Client: The target is large ribosomal subunit protein uL22.

Target sequence: MECKAILKHVRLSPKKIQRYLNMVRGADIEMAVAKLETKKTPAAIAIKKLINSAAAQGSGKLFVKTIFATPGPALKRMRPGPFGRANMYKRRSSHITVALSETEKKK

Starting minibinder sequence: PSPAEREAAAAREMIGDMTEGLEMMIELVEEGETDPEVHELMAEDIANNIRDYAAAAGISPERAERVAREIVERFYEFVRRVLQ

Computed backbone of the complex, before any changes:
């Protein structure tokens, strides 16, 4: 991998992030950033920063060779619930990895 | 529930979450990701993420390593099947 960056602790499940990843996979970085800027969500902003971070490691025209997400650590949170039982919920997170290349890759 | 029972439940939840992530990565391989360097990166991320998940969830490192090996083996079995 030439240019690589990892973003940890994105506060969305990998499934919810997949839409943004599919938008940018294979695209040149200028197109990828432009597509993400139209979305205005925290996830799109984070992925844009991730791509820019990886691009800073290289020069010239770069493409998103691969980008994927896997589940990151989840934090369980406890609140008093009905009938004195603890009410547990889970704050999901994802780790996103991007690798860029100078060679356009067929999707 | 005992501490062992709580850990077992957390491990089951982790496996479910990591299996969802595995399925998404397998879809990329099915769509034509044939570069073994990318497959290696995917496998490394799976293993590292399981370790991080387990540490945050209170799952022992020994169980985390066992789960990581099993899920990475499943990933590579799928990769071999798809590329065959």

Every structure and binding outcome here is computed rather than measured.

For the first step, assess whether changing the binder's aspartate 17 to glutamine and glutamate 37 to asparagine damages binding.

Consultant: It does; predicted binding suffers. Asp17, in helix 1, forms a salt bridge with target Lys90, while Glu37, in helix 2, grazes target Lys65. Removing both charges may reduce attraction to these lysines, but the variant cannot be placed reliably. The starting design remains the parent, the best so far, against which each step is judged.

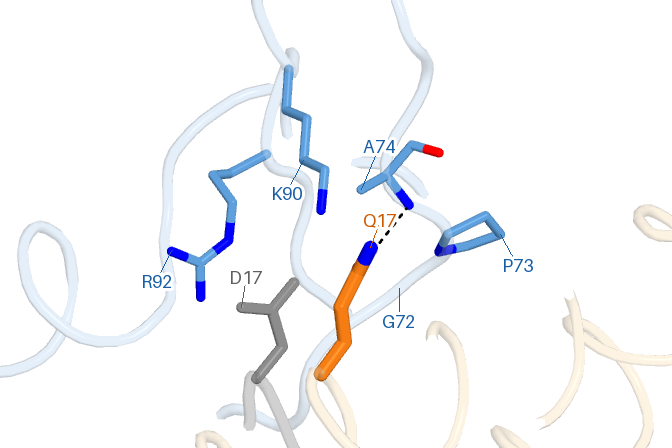
Aspartate 17 to glutamine near target Lys90 and Arg92, with the old side chain gray, the new one orange and target residues blue. Only one of the repeated predictions is pictured each time, with dashes for its possible hydrogen bonds; the discussion ignores those that don't recur across predictions.

Client: With aspartate 17 to serine and asparagine 49 to phenylalanine, does the binder lose or gain affinity?

Consultant: It loses predicted affinity. The parent's Asn49, in helix 2, hydrogen-bonds to target Thr70 and the backbone of Pro71, and rests against His95. A phenyl ring could crowd that site, and Ser17 lacks the charge to pair with target Lys90. The pose is uncertain, and neither substitution can be singled out.

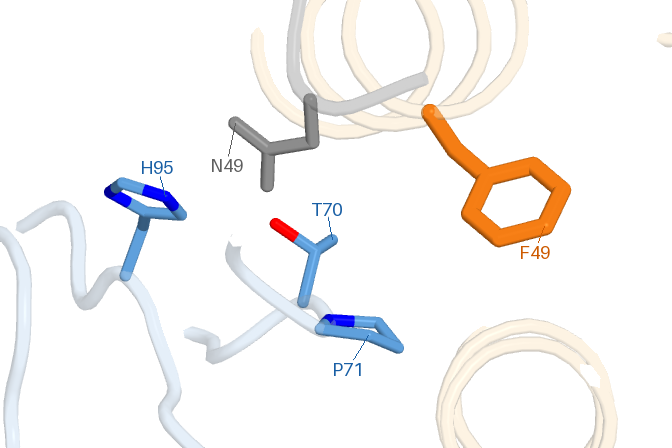
Asparagine 49 to phenylalanine, overlaid on the parent's pose, with target Thr70, Pro71 and His95.

Client: Will the target be bound less tightly after glutamate 13 to aspartate and aspartate 52 to phenylalanine?

Consultant: Yes, less tightly, by prediction. Binder Glu13 forms salt bridges with target Lys76 and Lys90, as Asp52 does with target Lys8. Shortening one acid and removing the other plausibly disrupts those pairings, though no dependable pose confirms it.

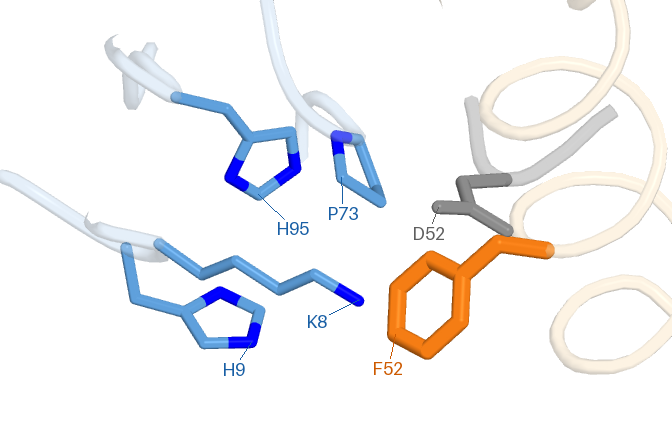
Aspartate 52 to phenylalanine beside target Lys8, His9, Pro73 and His95.

Client: Is methionine 25 to leucine, with isoleucine 46 to leucine, predicted to strengthen or weaken binding?

Consultant: It is predicted to strengthen it, and both substitutions enter the parent. Leu25 keeps methionine's contacts with target Phe68 and Thr70. Leu46 just reaches that threonine, whereas isoleucine has no consistent contact, and binder Met24 leaves target Lys15. The leucines may fit this surface better, but these small shifts do not reveal which one helps.

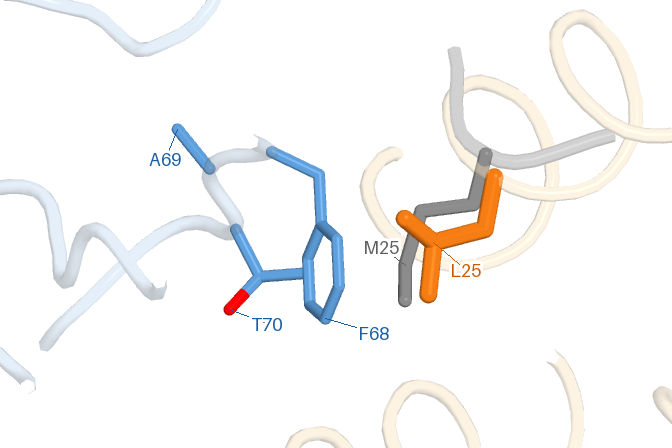
Methionine 25 to leucine beside target Phe68, Ala69 and Thr70.

Client: Does asparagine 49 to serine weaken or strengthen binding?

Consultant: It strengthens predicted binding greatly, and Ser49 is carried forward. Serine keeps the hydrogen bond to target Thr70 while giving up Pro71 and His95. Binder Met24 regains target Lys15, and binder Leu25 and Asp45 lose their contacts with Thr70. The contacts alone do not explain such a gain; I infer that a smaller polar side chain lets helix 2 settle more comfortably against the target's strands.

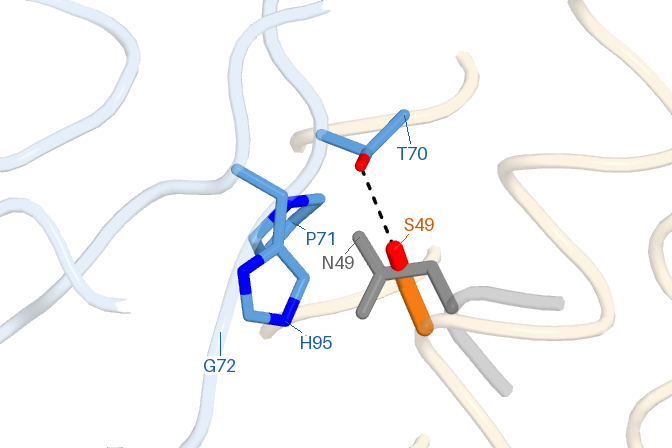
Asparagine 49 to serine among target Thr70, Pro71, Gly72 and His95.

Client: How would glutamate 13 to tyrosine and valine 38 to asparagine change the binder's engagement?

Consultant: They weaken modelled engagement sharply. Tyr13 loses the salt bridge to target Lys90 and only skims Ala74 and Lys76. Asn38 meets target Phe68, whereas valine sits against Thr66. The whole binder shifts: its Glu20 replaces Asp17 as the partner of Lys90, and its Met18 and Met24 leave target Pro71 and Pro14. The original acid and nonpolar valine may help hold the helices in register.

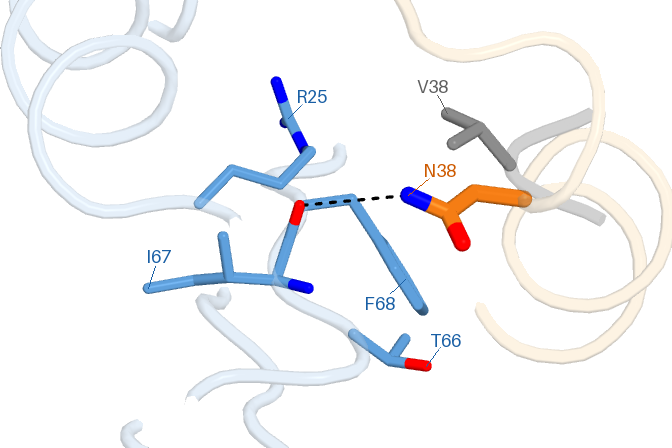
Valine 38 to asparagine near target Thr66 and Phe68, with the parent overlaid on the new pose.

Client: Assess whether leucine 25 to tyrosine and leucine 41 to histidine damage binding.

Consultant: They do; predicted binding suffers badly. Both leucines lie against target Phe68, and Leu41 also meets target Thr97. The variant has no trustworthy pose, but rigid, more polar rings probably fit around Phe68 less well than leucines do.

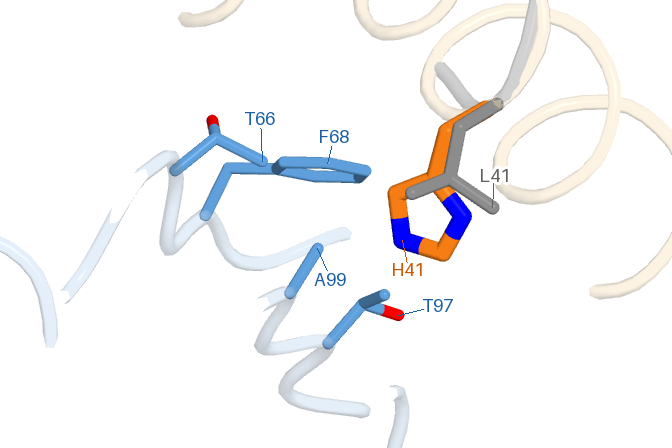
Leucine 41 to histidine, overlaid on the parent's pose, with target Phe68 and Thr97.

Client: Is affinity lost or gained with aspartate 35 to histidine and alanine 56 to isoleucine?

Consultant: Much is lost, according to the prediction. Asp35, in a binder loop, forms a salt bridge with target Lys65, and Ala56 nestles against target Pro73. Lost charge or added bulk could be responsible; the variant's placement is too uncertain to say.

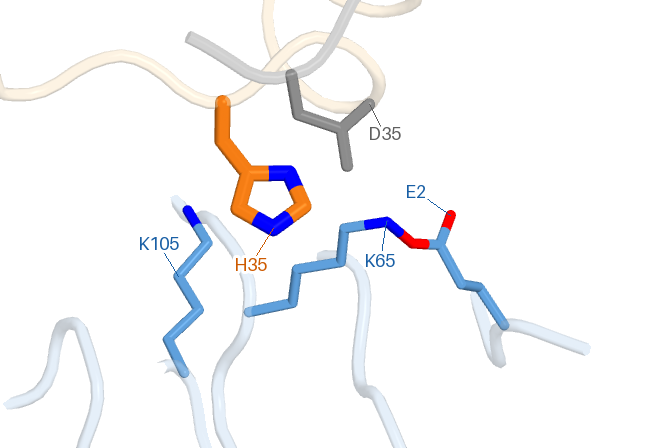
Aspartate 35 to histidine, overlaid on the parent's pose, with target Glu2, Lys65 and Lys105.

Client: Will the target be bound less tightly after serine 49 to leucine?

Consultant: Yes, far less tightly in the model. Leucine trades the hydrogen bond to target Thr70 for packing against Thr70, Gly72 and His95. Although binder Val38 picks up target Met1, binder Met24, Leu28 and Ala56 lose target Gln18, Arg25 and Pro73, respectively. Bulk here seems to disturb the fit well beyond its own site.

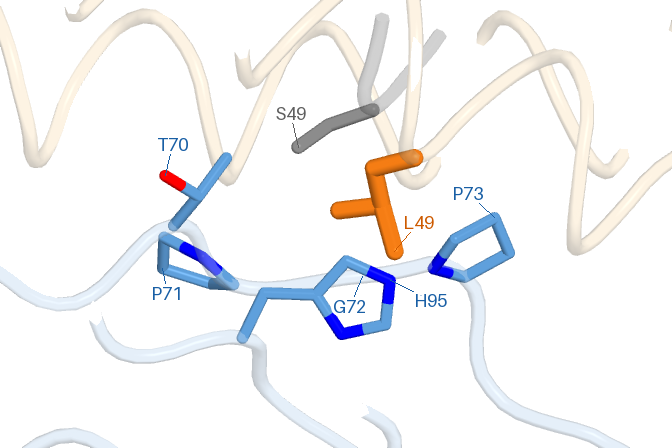
Serine 49 to leucine among target Thr70, Gly72 and His95.

Client: Is leucine 41 to phenylalanine, with alanine 56 to phenylalanine, predicted to strengthen or weaken binding?

Consultant: It is predicted to weaken it greatly. Phe41 keeps target Phe68 but exchanges Thr97 for Lys4, while Phe56 keeps target Pro73 and adds Leu75. These contacts do not obviously account for the loss. Perhaps one or both rings are too large for helix 2 to sit well.

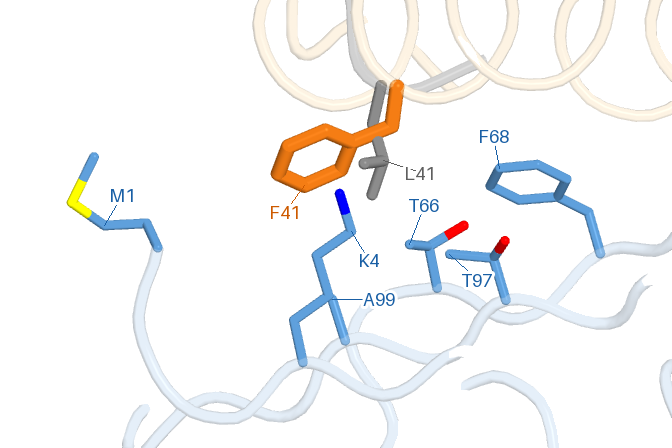
Leucine 41 to phenylalanine near target Lys4, Phe68 and Thr97.

Client: Do aspartate 45 to alanine and phenylalanine 78 to arginine weaken or strengthen binding?

Consultant: They strengthen computed binding, and both join the parent. Ala45 stays against target Phe68 without aspartate's hydrogen bond to Thr97, and binder Leu46 now settles onto target Thr70. Position 78, in helix 3, has no lasting target contact with either side chain. Removing a charge beside an aromatic ring may be worth more than the hydrogen bond, though the paired substitutions leave the credit unresolved.

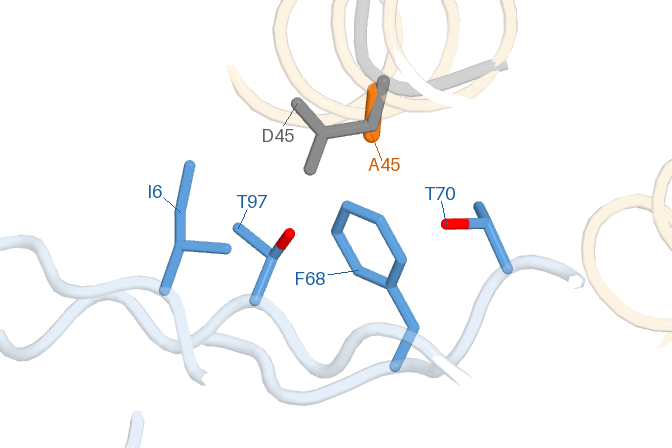
Aspartate 45 to alanine near target Ile6, Phe68, Thr70 and Thr97.

Client: How would arginine 81 to glutamate change engagement?

Consultant: It leaves predicted engagement about the same, so the parent stays. Neither side chain at this helix 3 position holds a contact with the target, which is probably why reversing the charge matters little.

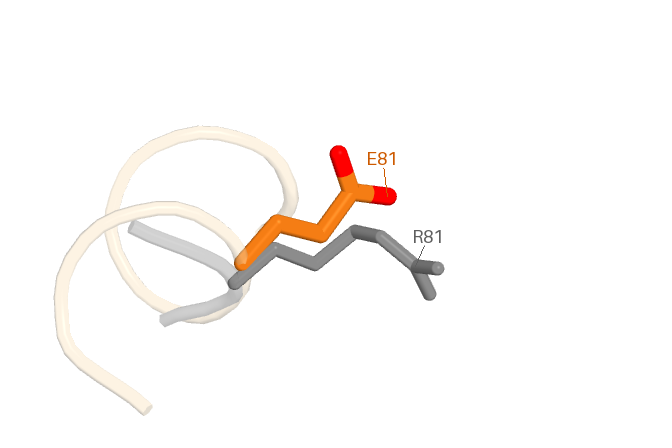
Arginine 81 to glutamate, with no target residue close enough to draw.

Client: Assess whether methionine 18 to phenylalanine and arginine 74 to leucine damage binding.

Consultant: They don't; predicted binding is stable, and neither is kept. Phe18 covers target Pro71 as methionine does, suggesting that the proline accepts different nonpolar partners. Binder position 74, in helix 3, stays out of the interface.

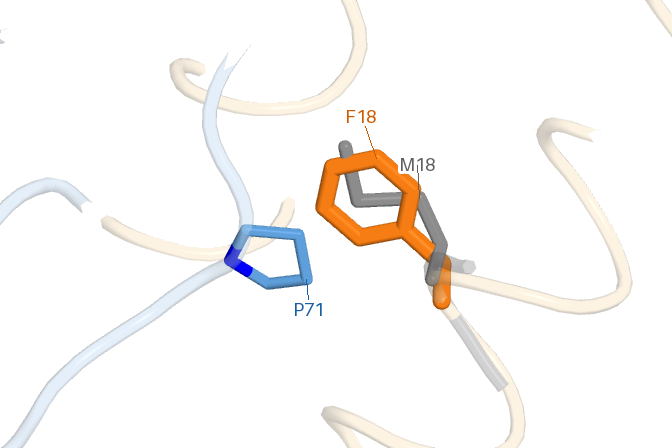
Methionine 18 to phenylalanine beside target Pro71.

Client: Does aspartate 17 to serine, with methionine 18 to isoleucine, lose or gain affinity?

Consultant: Neither, as modelled, and the parent stands. Ser17 gives up salt bridges to target Lys90 and Arg92 and only brushes Pro71, which Ile18 still covers. Binder Ser49 gains a hydrogen bond to that proline's backbone, while Leu46 leaves target Thr70. The bridges thus seem dispensable or compensated here. That casts suspicion on Phe49 in the earlier pairing with Ser17, although the parent differs.

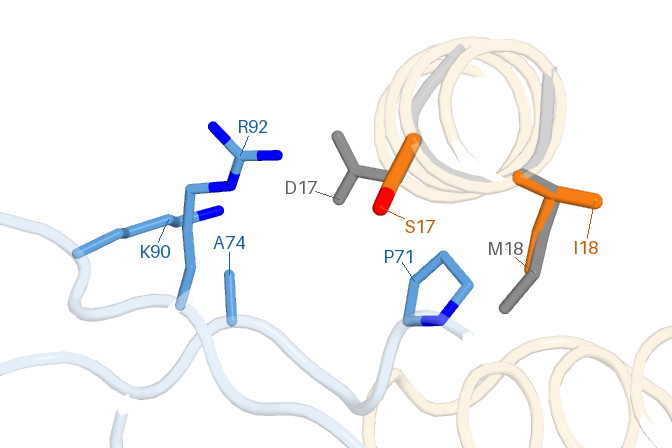
Aspartate 17 to serine and methionine 18 to isoleucine near target Pro71, Lys90 and Arg92.

Client: Will the target be bound less tightly after leucine 28 to isoleucine and methionine 42 to isoleucine?

Consultant: No, about equally tightly by prediction, so neither is adopted. Ile28 retains target Arg25 and adds Phe68, and Ile42 meets Phe68 as methionine does. Preserving nonpolar side chains of similar size appears sufficient.

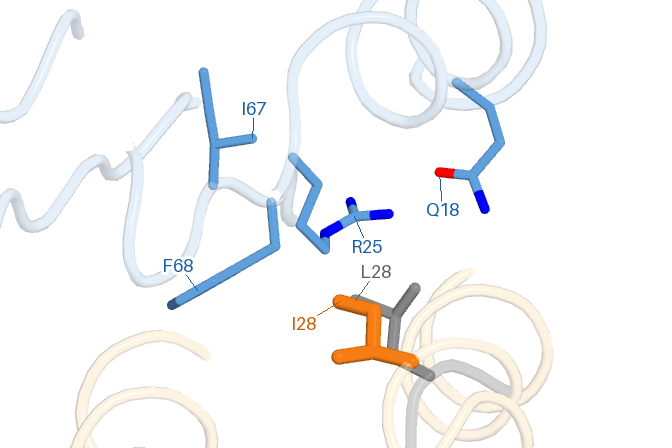
Leucine 28 to isoleucine near target Arg25 and Phe68.

Client: Is tyrosine 53 to tryptophan, with arginine 69 to glutamate, predicted to strengthen or weaken binding?

Consultant: Neither; predicted binding stays about the same, and the parent is retained. Trp53 keeps tyrosine's contacts with target Gly72 and Pro73 and extends to Ala74. Binder Glu37 picks up target Met1, while position 69 remains unengaged. This target loop apparently accommodates either ring, with no evident reward for extra surface.

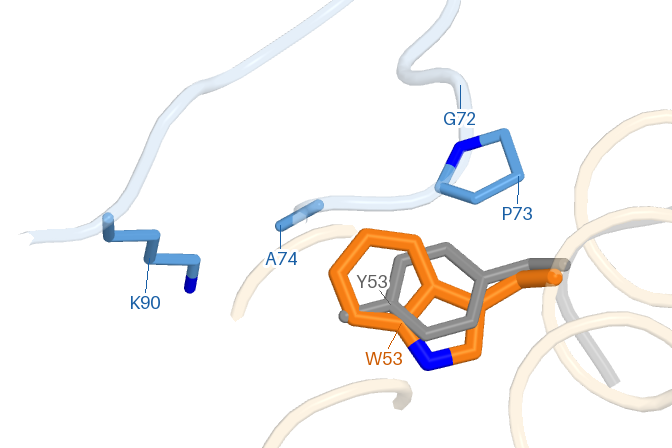
Tyrosine 53 to tryptophan beside target Gly72, Pro73 and Ala74.

Client: Do glutamate 33 to proline and aspartate 52 to serine weaken or strengthen binding?

Consultant: Neither; computed binding is steady, and the parent is unchanged. Pro33 loses the salt bridge to target Lys105. Ser52 loses the one to target Lys8 and lies at the fringe of His9, Pro73 and His95. A new bridge from binder Glu37 to target Lys65 may compensate, or the original pairs may contribute little, as is common when water competes for charges.

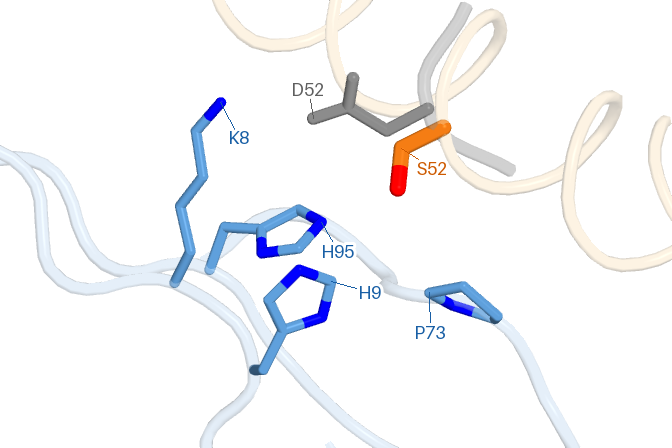
Aspartate 52 to serine near target Lys8, His9, Pro73 and His95.

Client: How would serine 49 to valine change engagement?

Consultant: It weakens predicted engagement. Valine leans on target His95 but has no hydroxyl to bond with Thr70, and binder Leu46 also loses that threonine. Together with the asparagine and leucine results, this suggests that the site prefers both small size and a hydrogen-bonding group.

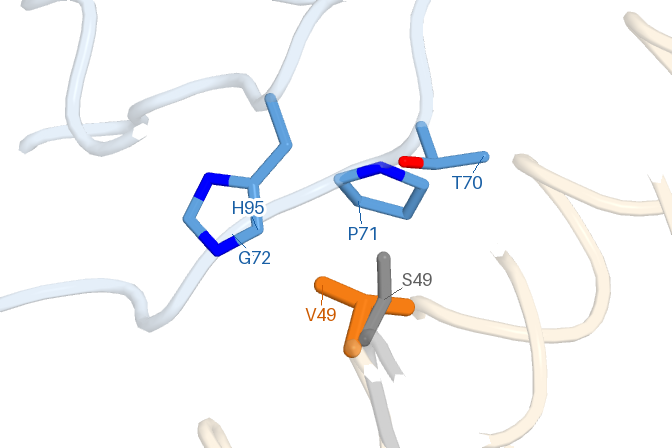
Serine 49 to valine among target Thr70, Pro71, Gly72 and His95.

Client: Assess whether methionine 18 to arginine and leucine 25 to alanine damage binding.

Consultant: They do; predicted binding suffers severely. Arg18 only grazes target Pro71 and Gly72, and Ala25 no longer reaches target Phe68. Binder Ser49 switches its hydrogen bond from target Thr70 to the Pro71 backbone. Binder Asp17 and Leu46 lose target Arg92 and Thr70, though Glu37 gains target Lys65. Lost nonpolar packing is the likely cause, at either substituted position or both.

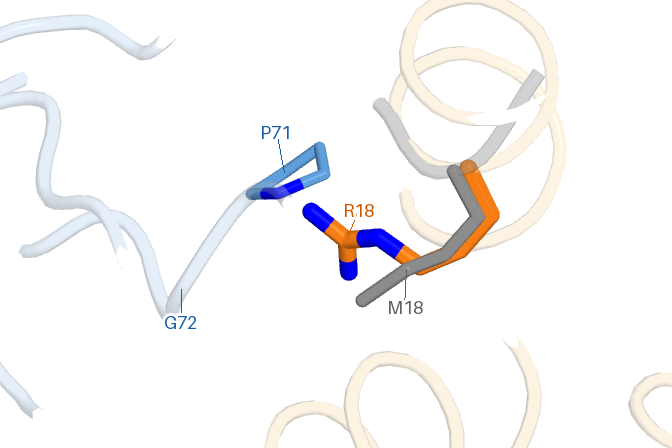
Methionine 18 to arginine beside target Pro71 and Gly72.

Client: Which design is best overall?

Consultant: The current parent, which carries methionine 25 to leucine, aspartate 45 to alanine, isoleucine 46 to leucine, asparagine 49 to serine and phenylalanine 78 to arginine. It is predicted to bind far better than the start, with a confidently modelled interface.

Its sequence is: PSPAEREAAAAREMIGDMTEGLEMLIELVEEGETDPEVHELMAEALANSIRDYAAAAGISPERAERVAREIVERFYERVRRVLQ

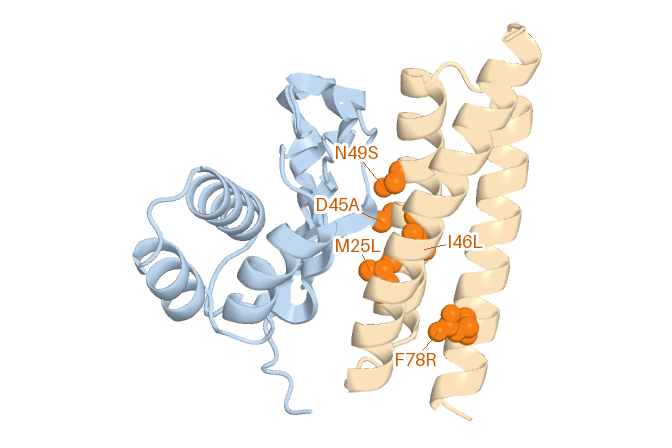
The whole final complex, with the target pale blue, the binder pale orange and side chains that differ from the start as orange spheres.

Client: What does this target want from a binder?

Consultant: The predictions favor a close nonpolar fit around target Phe68, supplied by binder Leu25, Leu41, Met42 and Ala45, with Val38 and Leu46 meeting target Thr66 and Thr70. The clearest preference is at binder position 49, where small, hydrogen-bonding serine beats asparagine, valine and leucine in single substitutions.

Farther out, they favor a nonpolar side chain at binder position 18 against target Pro71. They accept leucine or isoleucine at 28 against target Arg25, and tyrosine or tryptophan at 53 against target Pro73. Binder Met24 covers the target helix bearing Pro14, Lys15 and Gln18.

Binder acids complement the surrounding lysines and arginines. Glu13 and Asp35 look worth keeping, while those at 17, 33 and 52 seem more replaceable, though all that evidence comes from paired substitutions. Helix 3 makes no steady contact.

Above all, the predictions argue against bulky or nonpolar side chains at binder position 49. With less certainty about individual blame, they also disfavor rings at 25 and 41, large residues at 56, a polar residue at 38, and stripping away the nonpolar contacts at 18 and 25.